Biochemist: A tryptophan stands out in this site on a GNAT family N-acetyltransferase from Vibrio, the target of a 79-residue minibinder.

The target sequence is MIETERLILSPVTPEDSDIYTKLLTCAETTRYLPGGKPFSLEYIQNYVPSKVAHWSKGYGTFIVALKSKPSQKIGYAGVELVPDSSFSDIRYALLPQYQGKGYAFEASKAVLNFTLESGFVSEVYGVAVIENLASEKLLRKLGMQESAERLYDSDDLVTLSTQTRI

The starting binder is SDLIEELLEELVKEFKEALKENSSSPEIMAFLTLQYQELMKKFKDEDEKKEFRALFQELLKDLQELLEAQGDYERNKPE

This is the structural model for those sequences.
């Protein structure tokens, strides 16, 4: 696990489907995710195992919990390989009641540092829906800069990365 | 350096222990990468950090190949 000032980050396990169900069936948390709608329970059943399996690459998704109450899962943060590409991007989501407290930045910074220090990934991307100004601001606060790369087939995205322009 | 070799041997020992406990490939890889990050803190010199990182990446690649081969062997093993 990784410890931050206020958080504990643990690699996702099959037992973490509960927090994923809360996050991915909620309209507020899924608004800016692919599809823009809550996920079905059937989809989520296959989603969590894929996040667990990604750790065979030596990096992946962490479950975020409060250090003051380690049983309280509040969301996830991680870096994953985009299928059929050489690009990895950072992904995060928190339950609504834990948003706006700097937790997403705190978790994402720890995840970013972990992933880059491992050496498996030399450049981490961040992709946000243009309307999601909070996410773009977080990515810039992590030190990411605009990138011309296209990780997803959608027109309403901003892409940033940890690598500076050549 | 002697410290780098000692720490890599520690990681191999932990890998072997995790195999004996029937831990899954994702579980083992997550644990080793986290342990490696803690061990990295023992270095102050950037050249030593670079050397340890390069050797860890090579070790992990070898261990990933072992995990793939073991999975195939166990699935094909007669009962």

How do they meet?

Structural biologist: Every structure and binding outcome here is computed rather than measured. On binder helix 2, P26 and A30 rest against that tryptophan, target W55, while L34 occupies a hydrophobic patch formed by target M1, I2, P11, F62 and F114. On helix 3, F56 and L60 contact target F120, and R53 forms a salt bridge and a backbone hydrogen bond with target E117.

Biochemist: The starting binder is the current lead, then. What does R53E/F56M do to it?

Structural biologist: That candidate is predicted to be damaging. No reliable pose emerges, so its contacts are unknown. Glutamate in place of R53 plausibly repels target E117, but the change beside target F120 could also contribute.

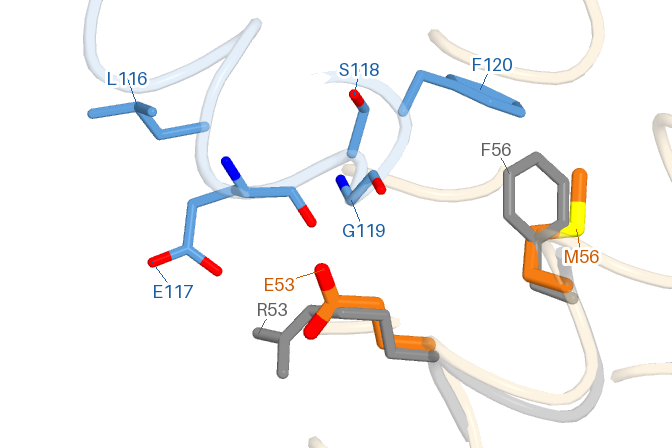
R53E/F56M is overlaid on the starting pose near target E117 and F120, with old side chains gray, new ones orange and target residues blue. Only one of the repeated predictions is pictured each time, with dashes for its possible hydrogen bonds; the text counts only contacts that most of the models share.

Biochemist: What about M29L/L34V?

Structural biologist: Predicted binding is weaker, and again the binder cannot be placed with confidence. In the current lead, M29 touches target S56 and L34 reaches into the hydrophobic patch. Valine may be too short for that job, although neither substitution is isolated.

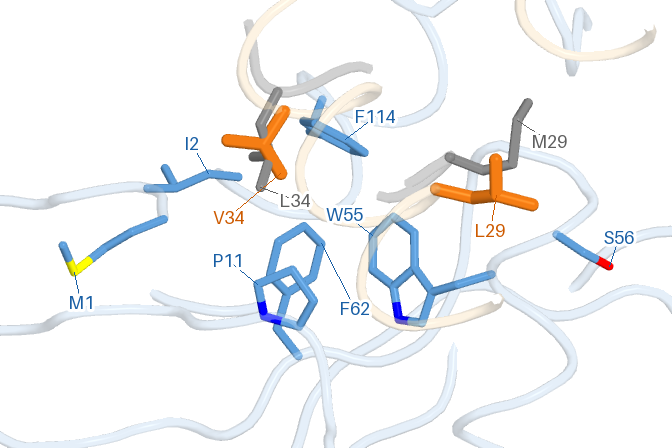
M29L/L34V is shown with target M1, I2, P11, S56, F62 and F114.

Biochemist: And F56E/L60M?

Structural biologist: The pair is predicted to be tolerated, without displacing the current lead. M60 preserves leucine's contact with target F120, whereas E56 leaves that ring and only grazes target S118. Binder M29 now reaches F120, perhaps compensating. An aromatic residue at 56 seems dispensable in this setting.

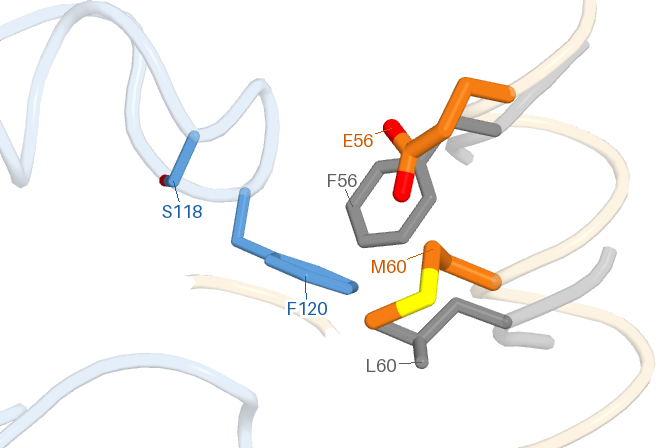
F56E/L60M appears beside target S118 and F120.

Biochemist: How does R53S/Q64K fare?

Structural biologist: It is expected to reduce affinity, and leaves no trustworthy pose to inspect. Serine cannot reproduce the salt bridge to target E117, and lysine replaces a glutamine that hydrogen-bonds to the backbone of target S56. Both candidates lacking R53 suffer, which suggests that it matters, though each carries another substitution.

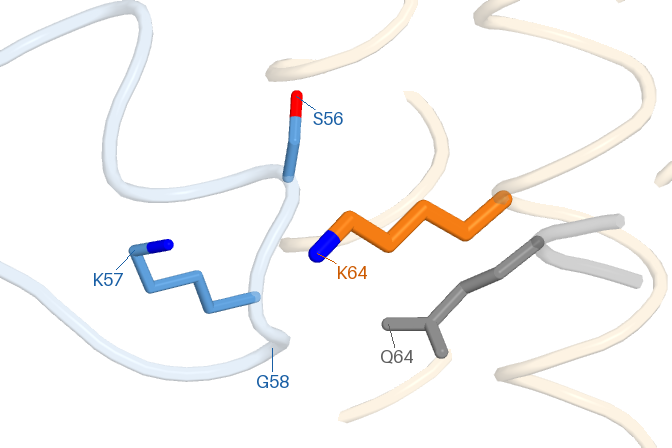
Q64K is drawn with target S56, K57 and G58.

Biochemist: What happens with Q37V/Q57K?

Structural biologist: Predicted binding is stronger, and this becomes the current lead. V37 gives up glutamine's hydrogen bond to the backbone of target F114, but still lies against F114 and E117 and adds S118. Binder K57 keeps the backbone hydrogen bond to target G119, losing the one to S118. A nonpolar side chain may suit the F114 ring better, but the credit belongs to the pair.

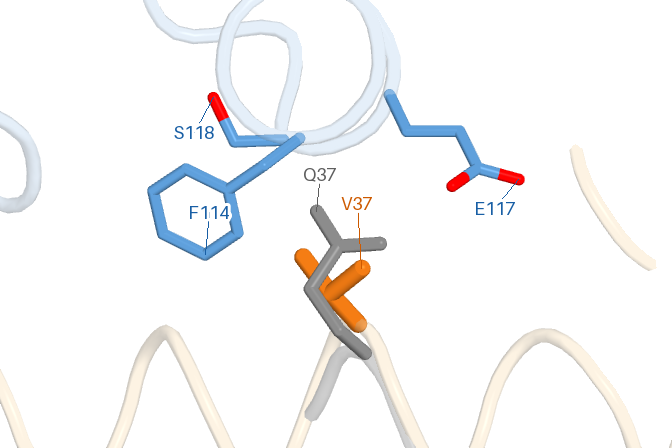
Q37V is shown among target F114, E117 and S118.

Biochemist: From there, what does P26M/M29Q do?

Structural biologist: It is predicted to be damaging. M26 retains proline's contacts with target V52 and A53 but loses W55, while Q29 keeps target S56 and loses G58. The binder shifts, and its S25, T33 and K57 lose hydrogen bonds to the target. A long side chain may fit poorly at 26, or position 29 may prefer something less polar.

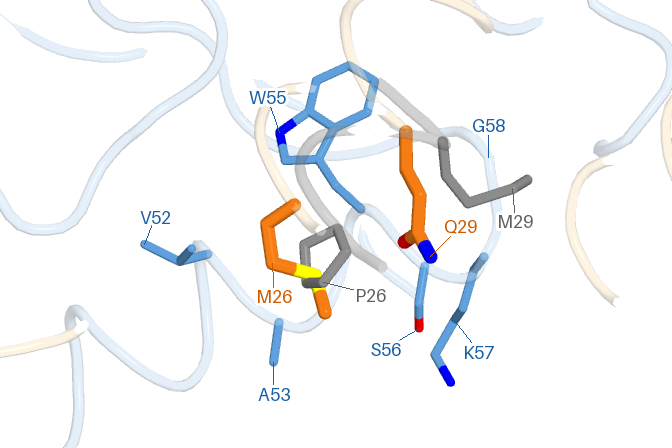
P26M/M29Q appears with target V52, A53 and W55 through G58.

Biochemist: And L7A/P26G?

Structural biologist: Expected affinity is about the same, so the current lead stays. Neither residue at position 7, in helix 1, contacts the target steadily. G26 merely brushes target V52 and W55, where proline sits snugly. The pose moves and binder E27 meets target T13 and P14, possibly offsetting hydrogen bonds lost by binder S25 and T33.

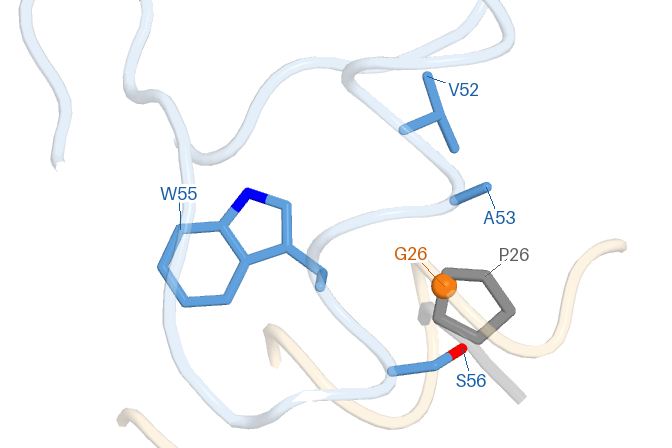
P26G is drawn near target V52, A53, W55 and S56.

Biochemist: What about P26W/K49R?

Structural biologist: This candidate is expected to reduce affinity. W26 keeps target V52 and reaches P14, but abandons A53 and W55 as the binder shifts. Position 49 has no lasting target contact either way. Together with the methionine candidate, this suggests that bulk is unwelcome at 26.

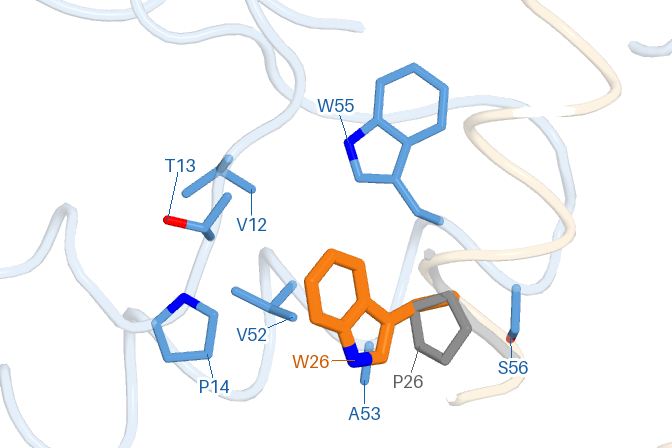
P26W is shown with target residues including P14, V52, A53 and W55.

Biochemist: How does V37I alone compare?

Structural biologist: It is predicted to be advantageous and gives us a new current lead. Isoleucine touches the same target residues as valine: F114, E117 and S118. The pose adjusts, bringing binder E27 against target P11 and T13, while binder S25 and M29 let go of target S56. The extra carbon may fill the space better, or act through that repositioning.

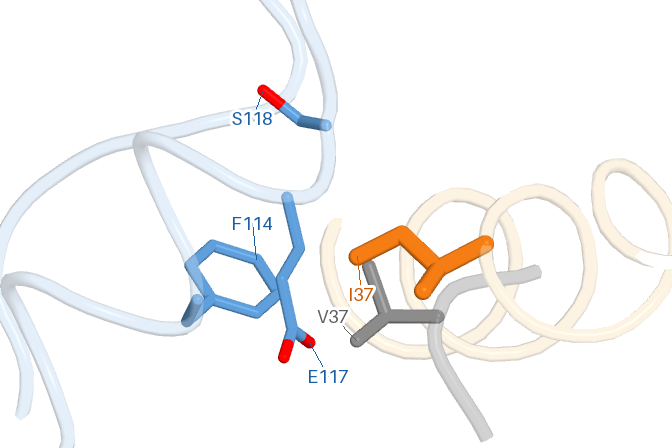
V37I appears against target F114, E117 and S118.

Biochemist: What follows from P26G/L60F?

Structural biologist: The pair is expected to enhance affinity, and both substitutions enter the current lead. Where leucine contacts only target F120, F60 also spans target S56, K57 and G58. G26 again trades proline's packing for glancing contact around target W55. Since glycine appears earlier in a neutral pair, the broad phenyl ring is the likelier contributor, though it is not isolated.

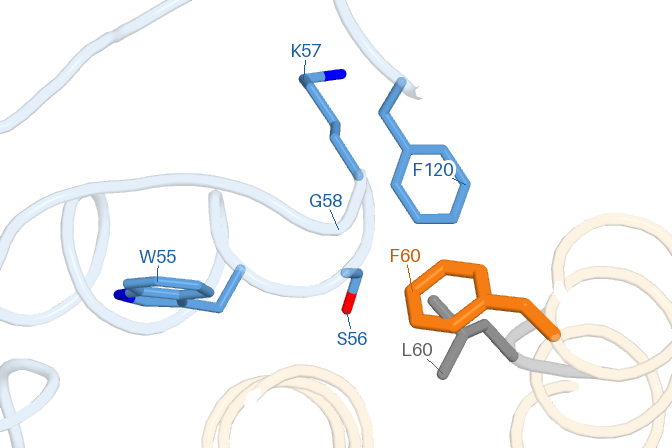
L60F is drawn with target W55, S56, K57, G58 and F120.

Biochemist: And G71E/Y73I?

Structural biologist: Predicted binding is essentially unchanged, and neither is carried forward. These positions lie toward the end of helix 3, with no persistent target contact before or after, which probably explains the indifference.

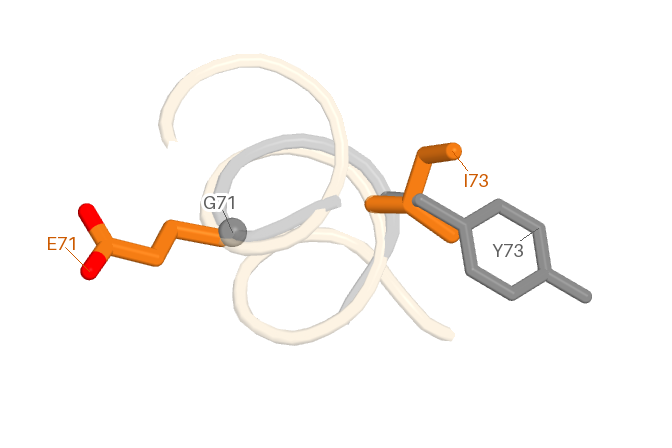
G71E/Y73I is shown with no target residue near enough to draw.

Biochemist: What does F31L/M40V do?

Structural biologist: Modelled binding is weaker. M40 reaches target E117 from helix 2, and the shorter valine does not. Binder Y36 also loses a hydrogen bond to the backbone of target S118, and R53 draws away from target S118 and G119. Lost reach is a plausible cause. Position 31 makes no steady target contact with either side chain, but could affect the binder's own packing.

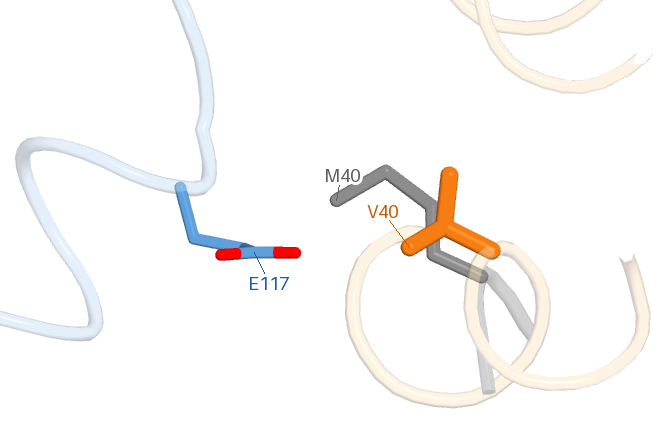
M40V appears beside target E117.

Biochemist: How about T33Q?

Structural biologist: That substitution is predicted to be damaging. Threonine rests on target F114, and glutamine adds G58 and S118. However, binder Y36 and I37 both lose their hold on S118, including the tyrosine's hydrogen bond. The longer side chain seems to gain contacts at its neighbours' expense.

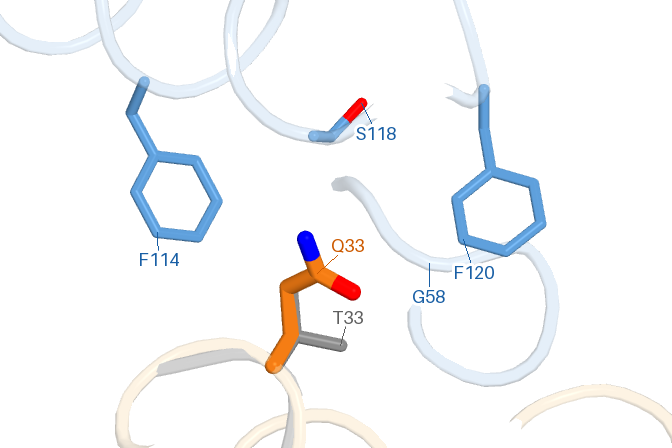
T33Q is drawn among target G58, F114, S118 and F120.

Biochemist: And F60Y?

Structural biologist: It is expected to reduce affinity. Tyrosine retains phenylalanine's packing and adds hydrogen bonds to the backbone of target W55, S56 and G58, so the contacts do not explain the result. Stripping water from the hydroxyl might cost more than those bonds repay.

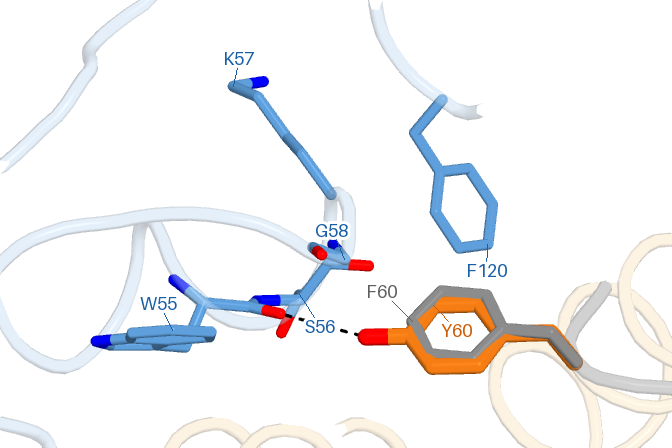
F60Y is shown with target W55 through G58 and F120.

Biochemist: What happens with E27K/A30L?

Structural biologist: Predicted binding is far weaker. K27 loses glutamate's contact with target P14 and only skims P11. Alanine at 30 nestles against target P11 and W55, whereas leucine leaves W55 and extends to M1, I2, F62 and F114. The pose shifts, and binder L34 loses target M1 and P11. L30 may be competing for L34's patch, though the charge reversal could share the blame.

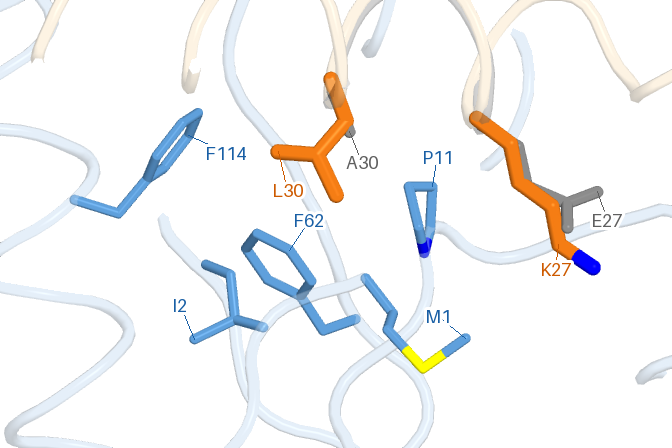
E27K/A30L appears near target M1, I2, P11, F62 and F114, with the previous binder overlaid on the new pose.

Biochemist: Which candidate is best overall?

Structural biologist: The one carrying P26G/Q37I/Q57K/L60F relative to the start. Its predicted binding is far stronger than the starting binder's, and its interface is modelled with confidence.

Its sequence is SDLIEELLEELVKEFKEALKENSSSGEIMAFLTLQYIELMKKFKDEDEKKEFRALFKELFKDLQELLEAQGDYERNKPE

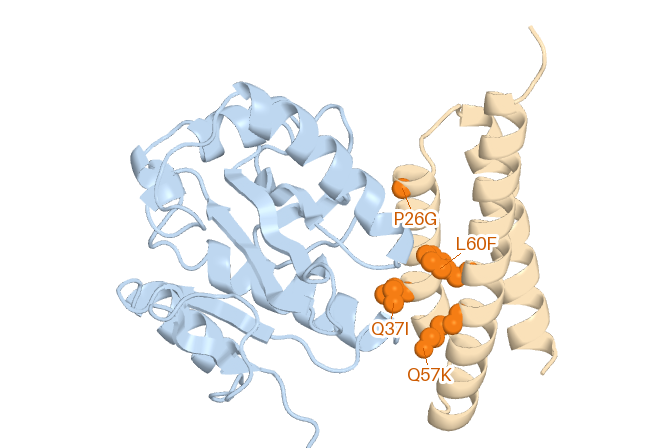
The final complex shows the target in pale blue and the binder in pale orange, with side chains that differ from the start as orange spheres.

Biochemist: So what does this target want from a binder?

Structural biologist: The predictions favor carefully sized hydrophobic side chains on helices 2 and 3: isoleucine at 37 against target F114, phenylalanine at 60 between target F120 and the S56 to G58 stretch, and probably leucine at 34 in the patch around target P11. Around these, they appear to favor arginine at 53 and methionine at 40 reaching target E117, with binder Y36, K57 and Q64 hydrogen-bonding to the target backbone.

They also favor keeping binder positions 26, 30 and 33 small, and avoiding shorter residues at 34 and 40, although much of that evidence comes from paired substitutions. Glutamine at 33 and tyrosine at 60 are the clearest things to avoid: each adds contacts of its own, yet weakens predicted binding.